# Editing an antibody Fv against a CdiI immunity protein

The target is a CdiI immunity protein domain-containing protein from Calidithermus.

Target sequence: MDKTEFPLFHSFVTTWFSEGMDFSELDSVADEMAHSVRQQTKKDFLREVELMLEARDWKTVGEFVKEHGRRRLSPERLEQMLLTIKKHLEIGIRNHENIFGLD

Starting Fv, with heavy (HC) and light (LC) chains each numbered sequentially: VH: EVQLVESGGGLVKPGGSLKLSCAASGFNISEKNMSWVRQSPEKRLEWVAEVGGFGEDKYYPDTLTGRFTISRDNAKNTLYLEMTSLRSEDTAMYYCASLSFRVSYWGQGTLVTVSA VL: DIVMTQSPSSLAVSVGEKVTMSCRSSQSLENPLFVHAVLAWFQQKPGQSPKMLIYWASKRASGVPDRFTGSGSGTDFTLTISSVQAEDLAVYYCKQAVKGRTFGGGTKLEIK

This is the structural model for those sequences.
């Protein structure tokens, strides 16, 4: 798993999780992110998240999060994290489309 | 009510060692990142150590590597800082902290004085 | 490492006056996933431990009065107190958490 192929996930884990964020704060962090970034960035990050969820290679994702986010998460927590990010990105994408139309 | 209570500070000669403790109550330190932050007599704040809540990864600034060791005992809800090869510049108030991006809990601090 | 520089080092004002203090980072604190820079402001009253005032450059922490406002982006950040109160006597610190954790040197606010 290469940070050049997953640059947005790399940015997420290096900043938010390495800051000492509690896992319980993930939902609010993902919500703030999804309402802050540009539409194309949300779509690009959603693509990264969907690739990881489809592959289900939790060992590889876990090592990436440990290396860049300084967190050791179980496969269950890794999946829960990605599903939470996905949920908020999808909401943010739809909200943008409702306000500004498809782009 | 969240409380963090540090202990173990005192006067020590250069080259000496101390082990600080931080007892937490009102919340469970399991799964939370816990930190030590020190404040010099000149009031400068410096992060000195952190340990992850889910993993056993420990983090130190480069200037302190090899001299300070952070550890935790989740069963006792307690955080520790082992300090060795102490120098006069390590004189500071040492705070135990639970820091997230929008919430911070700090103890009252324990004073470490390193003097000949 | 990211260096955080605060100015002024100290200032004295009367109750009711507006105060601004600045914090500059040696590197940008922006992140492509967030519009808010990862910068916090802390208040430390005499004899007390630090208390968070502002996170993400401009968001007030819980219980922080409206007179405290954080602003700025990139490398330049400002804490403003719109009408200083006697209880605001403290040292104010900025902190980055983009790469490790670095505090500024502090700005001491005194009341005339």
């Amino acid at each position: 798993m290469d940070k050049t192929e997953f640059p947005l996930f790399h940015s997420f884990v290096t900043t938010w999780f390495s800051e000492g964020m509690d896992f319980s704060e993930l939902d609010s962090v993902a919500d703030e992110m999804a309402h802050s970034v540009r539409q194309q960035t949300k779509k690009d990050f959603l693509r990264e998240v969907e690739l990881m969820l489809e592959a289900r290679d939790w060992k590889t994702v876990g090592e990436f999060v440990k290396e860049h986010g300084r967190r050791r998460l179980s496969p269950e927590r890794l999946e829960q994290m990605l599903l939470t990010i996905k949920k908020h990105l999808e909401i943010g994408i739809r909200n943008h489309e409702n306000i500004f139309g498809l782009d | 009510e969240v409380q963090l209570v540090e202990s173990g500070g005192g006067l020590v000669k250069p080259g000496g060692s101390l082990k600080l403790s931080c007892a937490a109550s009102g919340f469970n330190i399991s799964e939370k990142n816990m930190s030590w932050v020190r404040q010099s007599p000149e009031k400068r704040l410096e992060w000195v150590a952190e340990v992850g809540g889910f993993g056993e990864d420990k983090y130190y600034p480069d200037t302190l590597t090899g001299r300070f060791t952070i550890s935790r005992d989740n069963a006792k809800n307690t955080l520790y800082l082992e300090m060795t090869s102490l120098r006069s510049e390590d004189t500071a108030m040492y705070y135990c902290a639970s820091l997230s991006f929008r919430v911070s809990y700090w103890g009252q601090g324990t004073l470490v004085t390193v003097s000949a | 490492d990211i260096v955080m520089t605060q100015s002024p080092s100290s200032l004295a004002v009367s109750v009711g006056e507006k105060v601004t203090m600045s914090c500059r980072s040696s590197q940008s604190l922006e992140n492509p996933l967030f519009v808010h820079a990862v910068l916090a402001w802390f208040q430390q009253k005499p004899g007390q431990s630090p208390k968070m005032l502002i996170y993400w450059a401009s968001k007030r922490a819980s219980g922080v009065p409206d007179r405290f406002t954080g602003s700025g982006s990139g490398t330049d950040f400002t804490l403003t107190i719109s009408s200083v109160q006697a209880e605001d006597l403290a040292v104010y610190y900025c902190k980055q958490a983009v790469k490790g954790r670095t505090f500024g040197g502090g700005t001491k606010l005194e009341i005339k």

Every structure and outcome here comes from prediction, and none from measurement.

## Round 1: HC N33D + HC V103T + LC A97S

HC Asn33 rests on the target's Gly20, LC Ala97 rests on its Glu19, and HC Val103 has no steady contact. What do an acid and two hydroxyls do here?

Result: A large predicted gain makes this the parent sequence, the base for further edits. HC Asp33 forms a salt bridge with target Arg71 and hydrogen-bonds to the Met21 backbone, while HC Thr103 bonds to target Glu25. These polar pairings probably matter more than LC Ser97, which only grazes the target.

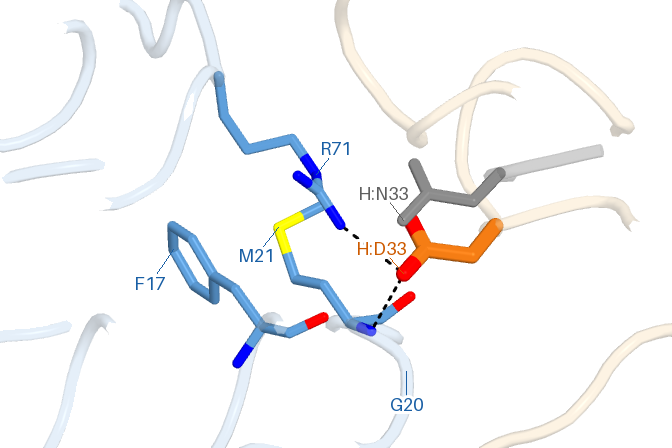
HC N33D (old side chain gray, new orange) with target Phe17, Gly20, Met21 and Arg71 (blue). These views use one predicted model apiece and draw its polar contacts as dashes; the description keeps to bonds found in a majority of the models.

## Round 2: HC L99N + LC N31Y + LC L33W

HC Leu99 grazes the target, LC Asn31 hydrogen-bonds to target Thr15, and LC Leu33 nestles against target Phe12, Met33, Val37 and Phe45. Is there room for light-chain rings?

Result: The calculation strongly disfavors the set, and the parent sequence stays. No reliable pose emerges, so crowding is only a guess.

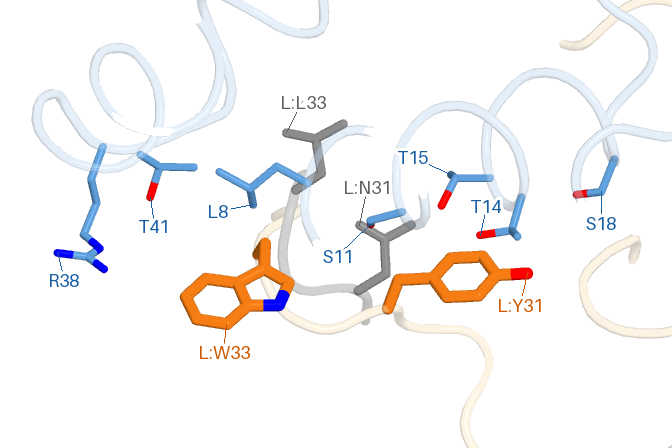
LC L33W + LC N31Y with target Leu8, Ser11 and Thr15.

## Round 3: HC G53W + HC D57E + LC R101L

The HC Gly53 backbone bonds to target Arg71, HC Asp57 pairs with target Arg70 and Arg72, and LC Arg101 bonds to the target backbone at Ser18 and Glu19. How do the replacements fare?

Result: They rank far lower. HC Trp53 reaches target Met21 and Arg77, but the Arg70 salt bridge and LC Arg101's bonds disappear. The new packing apparently cannot repay the polar losses.

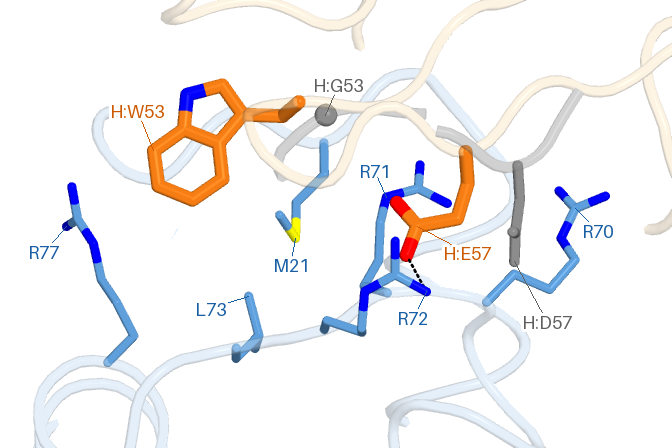
HC G53W + HC D57E with target Met21, Arg70, Arg72 and Arg77.

## Round 4: HC D33A + HC D57G + HC S100H

HC Asp33 and HC Asp57 engage the target's Arg70–Arg72 stretch, and HC Ser100 bonds to target Glu25. What follows when both acids go and the serine grows?

Result: The predicted loss is large. HC His100 keeps the bond to target Glu25, which points to the missing salt bridges as the likelier cause.

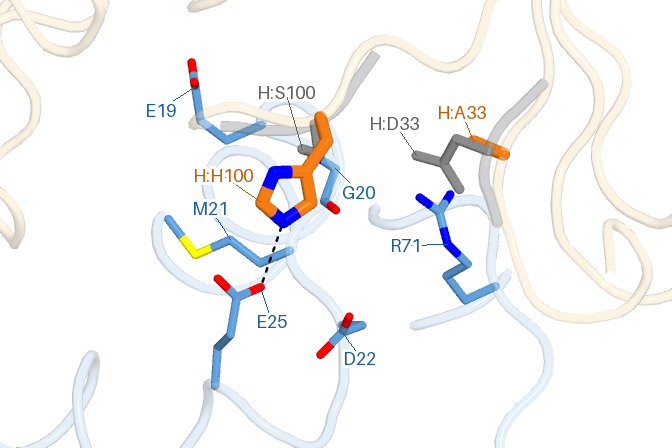
HC S100H + HC D33A with target Met21, Glu25 and Arg71, the old binder overlaid on the new pose.

## Round 5: HC S100L + HC F101T + LC L33H

HC Ser100 bonds to target Glu25, HC Phe101 covers target Glu19, Glu25, Ser28 and Val29, and LC Leu33 occupies the target's Phe12 patch. Can polar and nonpolar side chains trade roles?

Result: The calculation disfavors the trade. The Glu25 bond goes, HC Thr101 covers less surface, and LC His33 shifts toward target Pro7 and Leu8, probably weakening hydrophobic burial.

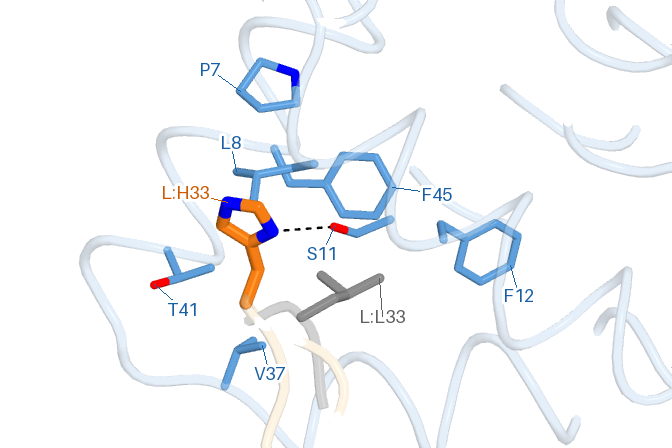
LC L33H with target Pro7, Leu8, Ser11 and Phe12.

## Round 6: HC R102D + LC F34L + LC Y55W

HC Arg102 and framework residue LC Tyr55 both engage target Glu32, while LC Phe34 touches target Thr15 and Met33. What does a charge reversal with two shape changes bring?

Result: The design ranks far lower, with no trustworthy pose to explain why. Repulsion between HC Asp102 and target Glu32 is one possibility.

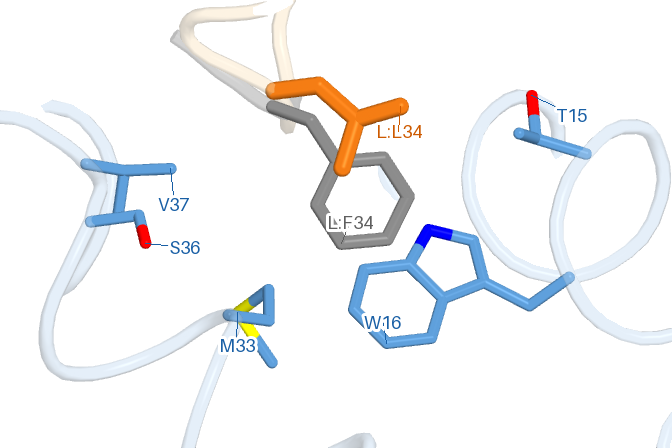
LC F34L with target Thr15, Trp16 and Met33.

## Round 7: HC E56D + LC V38F + LC R101T

HC Glu56 skims target Arg72, LC Val38 touches target Glu19, and LC Arg101 bonds to the target backbone there. How do one larger and two shorter side chains compare?

Result: They bring a predicted loss. LC Phe38 adds contact with target Thr15, but LC Thr101 has no steady partner, and the lost backbone bonds may outweigh that addition.

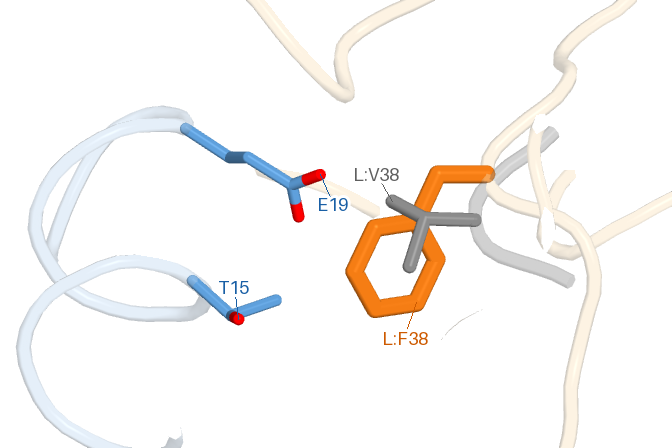
LC V38F with target Thr15 and Glu19.

## Round 8: HC G53F + HC Y59R + LC Y55R

HC Gly53 and HC Tyr59 hydrogen-bond to target Arg71, and LC Tyr55 to target Glu32. Do a ring and two arginines suit these sites?

Result: The set is predicted to destabilize the complex. LC Arg55 pairs with target Glu32, but HC Arg59 brings positive charge near target Arg71, and HC Phe54 leaves target Met21 and Phe23. Repulsion and crowding could both contribute.

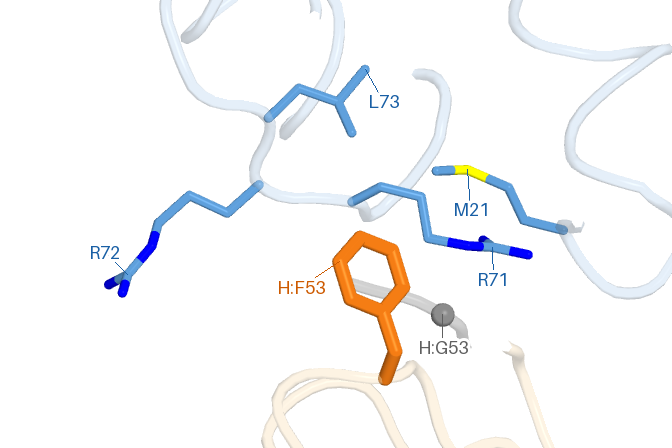
HC G53F with target Met21, Arg71 and Leu73.

## Round 9: HC F54A + HC S100Q + HC T103S

HC Phe54 lies among target Met21, Phe23, Leu73 and Arg77, while HC Ser100 and HC Thr103 bond to target Glu25. What happens when all three change size?

Result: A large predicted loss follows. Alanine gives up the ring's packing, and neither polar replacement bonds to Glu25, so the cost may come from both sites.

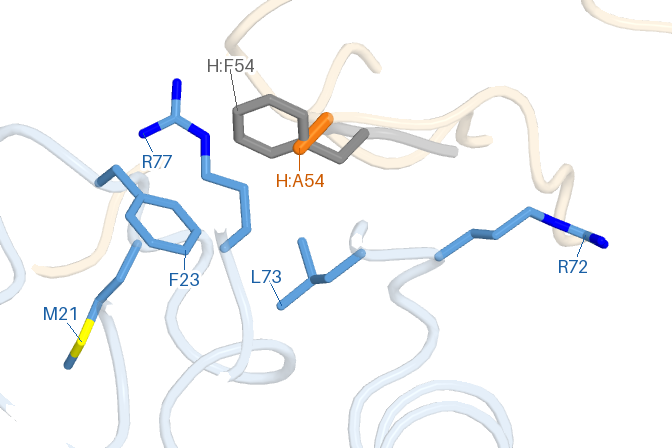
HC F54A with target Met21, Phe23, Leu73 and Arg77.

## Round 10: HC F54G + LC N31S + LC H36N

HC Phe54 fills that same patch, LC Asn31 bonds to target Thr15, and LC His36 has no steady partner. How do smaller residues perform?

Result: They rank lower. LC Ser31 preserves the Thr15 bond, making the absent ring the likely cost. A new salt bridge between HC Glu50 and target Arg71 may cushion it.

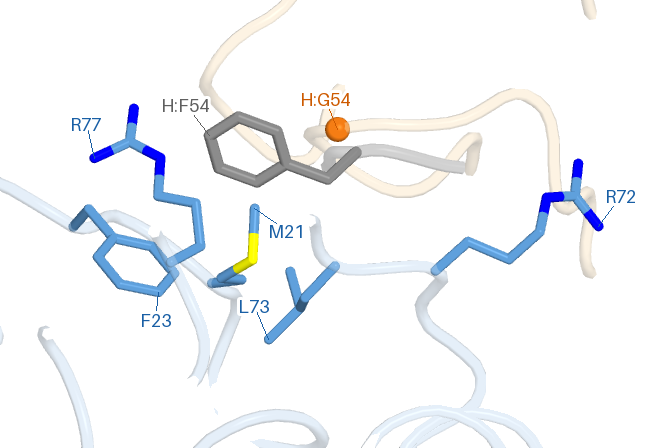
HC F54G with target Met21, Phe23, Arg72 and Leu73.

## Round 11: HC F54E + LC N31L + LC F34L

HC Phe54 borders target Arg77, and LC Asn31 and LC Phe34 meet target Thr15. What do an acid and two leucines offer?

Result: They are strongly disfavored by the calculation. HC Glu54 pairs with target Arg77 but leaves Met21 and Phe23, and LC Leu34 scarcely reaches the target. The salt bridge seems a poor exchange for the lost packing.

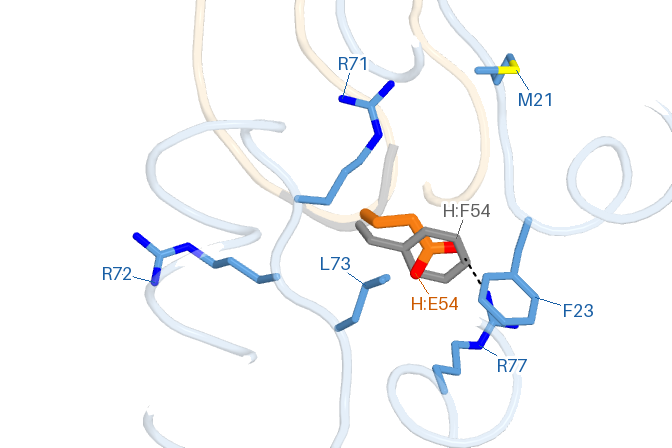
HC F54E with target Met21, Phe23, Leu73 and Arg77.

## Round 12: HC F54L + HC S100N + HC F101Y

HC Phe54 contacts the target's Met21 patch, HC Ser100 its Glu25, and HC Phe101 its Glu25–Val29 helix face. What is the effect of conservative edits?

Result: The effect is a predicted loss. HC Asn100 retains the Glu25 bond, but HC Leu54 misses target Met21 and HC Tyr101 slips off that helix face, suggesting that exact shape matters.

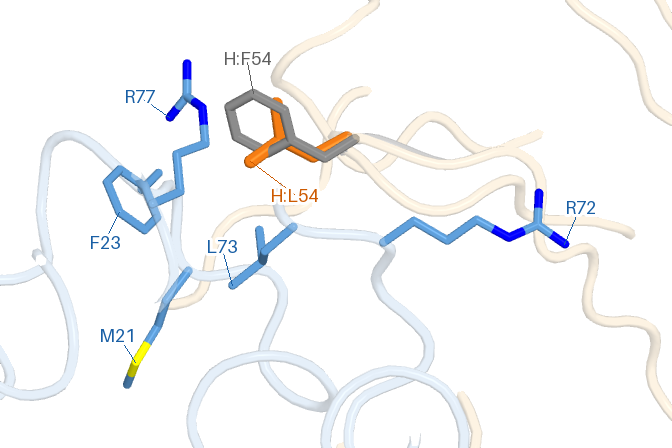
HC F54L with target Met21, Phe23 and Leu73.

## Round 13: HC G52Y + HC R102K + LC V38F

HC Gly52 grazes target Arg71, HC Arg102 engages target Ser28 and Glu32, and LC Val38 touches target Glu19. How do two rings and a lysine fare?

Result: The design ranks higher and becomes the parent sequence. HC Tyr52 lies against target Arg70 and Arg71, LC Phe38 adds target Thr15, and HC Lys102 keeps only the Ser28 bond. Added packing is the likely benefit, though LC V38F also appears in a losing set in round 7.

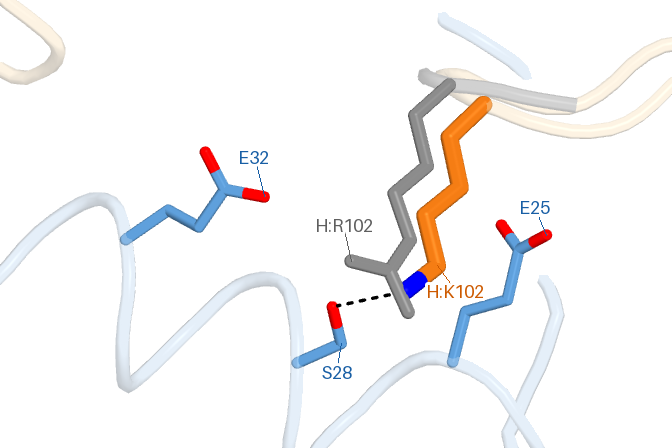
HC R102K with target Glu25, Ser28 and Glu32.

## Round 14: HC D33N + HC F54D + LC V35G

HC Asp33 pairs with target Arg71, HC Phe54 covers the neighboring hydrophobic patch, and LC Val35 touches target Ser36 and Val37. Can the acid move to position 54 while the valine goes?

Result: The set is predicted to destabilize the complex greatly. HC Asp54 takes over the Arg71 salt bridge but loses target Met21 and Arg77, and LC Gly35 drops out of contact. Keeping the charge pair appears insufficient.

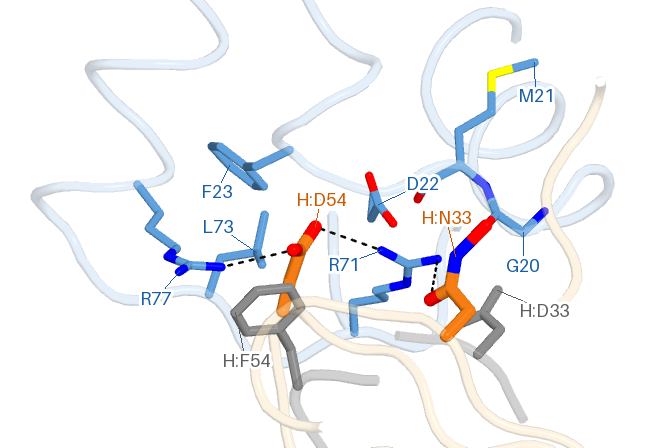
HC F54D + HC D33N with target Gly20, Met21, Phe23 and Arg71.

## Round 15: HC D33E + HC Y52G + LC R101Y

HC Asp33 and HC Tyr52 meet target Arg71, and LC Arg101 bonds to the target's Glu19 backbone. What comes of a longer acid, a restored glycine and a new tyrosine?

Result: The predicted loss is large. HC Glu33 misses the salt bridge, HC Gly52 hardly touches the target, and LC Tyr101 finds no steady partner. Any of these could contribute.

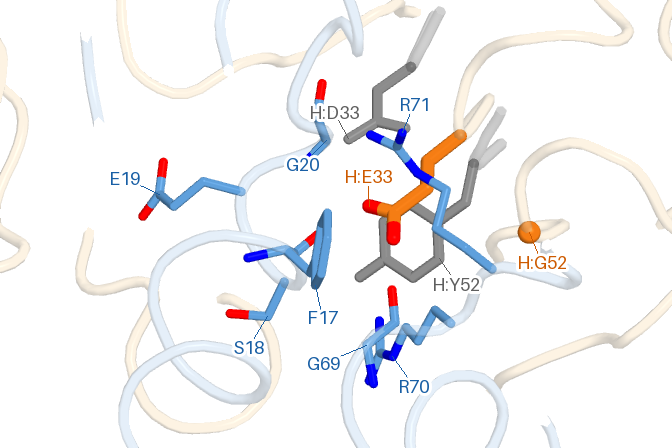
HC D33E + HC Y52G with target Gly20, Arg70 and Arg71.

## Round 16: HC K58T + LC N31A + LC H36I

The HC Lys58 backbone bonds to target Arg70, LC Asn31 rests on target Thr15, and LC His36 bonds to target Ser36. What does lower polarity do?

Result: The calculation favors this design, which becomes the parent sequence. LC Ile36 lies against target Met33 and Ser36, and LC Phe34 replaces LC Leu33 on target Phe12. HC Thr58 keeps the backbone bond. Better hydrophobic fit and less positive charge near the target's arginines may both help.

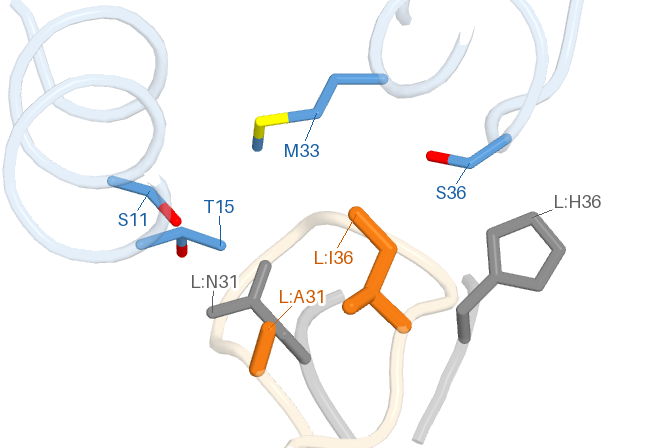
LC H36I + LC N31A with target Ser11, Thr15, Met33 and Ser36.

## Round 17: HC G53E + HC L99F + LC Y55G

HC Gly53 and HC Leu99 only brush the target, while LC Tyr55 bonds to and rests on its Glu32. What happens when bulk is redistributed?

Result: The design ranks lower. HC Glu53 touches target Met21, but HC Phe54 leaves Met21 and Phe23, and LC Gly55 loses target Glu32. As in rounds 3 and 8, a side chain at HC position 53 seems to compete with its neighbor.

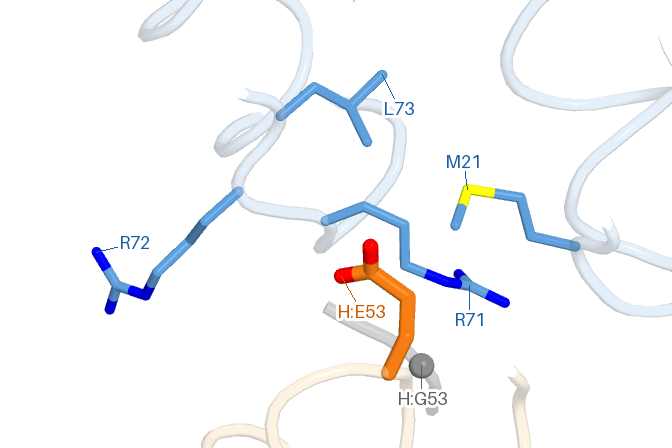
HC G53E with target Met21, Arg71 and Leu73.

## Round 18: HC S100G + HC K102L + LC V98L

HC Ser100 bonds to target Glu25, HC Lys102 now engages both target Ser28 and Glu32, and LC Val98 skims target Ser18. Can nonpolar residues serve here?

Result: The calculation strongly disfavors them. HC Leu102 touches target Glu25 and LC Leu98 target Thr15, but the hydrogen bonds and salt bridge vanish. This acidic surface probably needs polar partners.

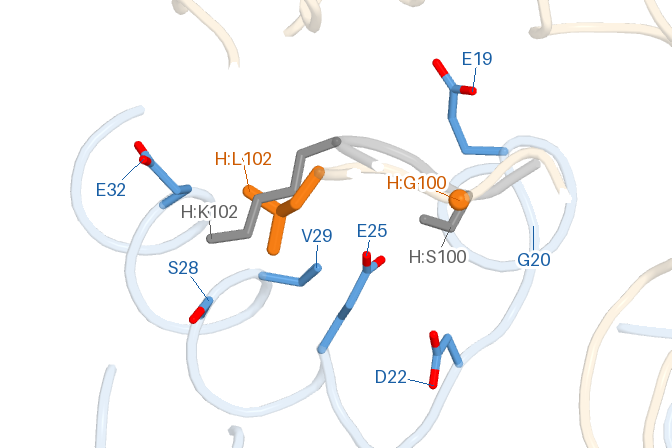
HC K102L + HC S100G with target Glu25, Ser28 and Glu32.

## The final design

The best design comes from round 16 and ranks far higher than the start, with a confidently predicted interface. It carries HC N33D + G52Y + K58T + R102K + V103T and LC N31A + H36I + V38F + A97S.

Final sequence: VH: EVQLVESGGGLVKPGGSLKLSCAASGFNISEKDMSWVRQSPEKRLEWVAEVYGFGEDTYYPDTLTGRFTISRDNAKNTLYLEMTSLRSEDTAMYYCASLSFKTSYWGQGTLVTVSA VL: DIVMTQSPSSLAVSVGEKVTMSCRSSQSLEAPLFVIAFLAWFQQKPGQSPKMLIYWASKRASGVPDRFTGSGSGTDFTLTISSVQAEDLAVYYCKQSVKGRTFGGGTKLEIK

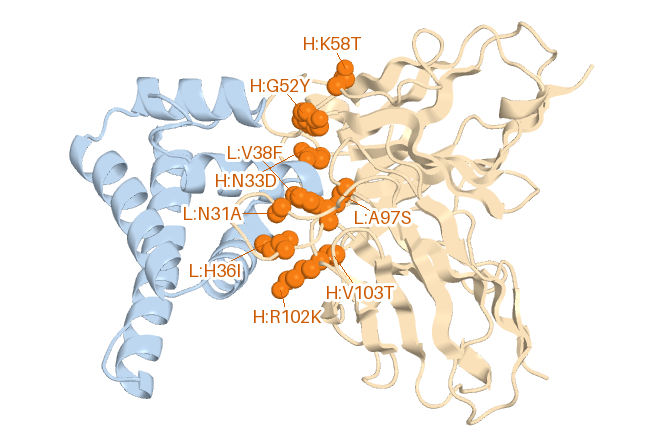
The final complex, with the target pale blue, the binder pale orange and changed side chains as orange spheres.

## What this target wants

Because the edits come in groups, preferences at single positions are inferences. Around the target's Arg70–Arg72 loop, the predictions favor short acids at HC 33 and 57 and a tyrosine at HC 52. On the adjacent Met21, Phe23 and Leu73 patch they favor HC Phe54, with HC Gly53 leaving it room.

Along the target's Glu25–Glu32 helix, they favor small hydroxyl side chains at HC 100 and 103, phenylalanine at HC 101, a positive charge at HC 102 and tyrosine at LC 55. Hydrophobic residues at LC 33–36 suit the surface around target Phe12, Met33 and Val37, while LC Arg101 reaches the target's Glu19 backbone.

The predictions argue against replacing HC Phe54, enlarging HC Gly53, removing the HC 33 and 57 acids or LC Arg101, adding positive charge beside target Arg71, and stripping polar partners from target Glu25 and Glu32.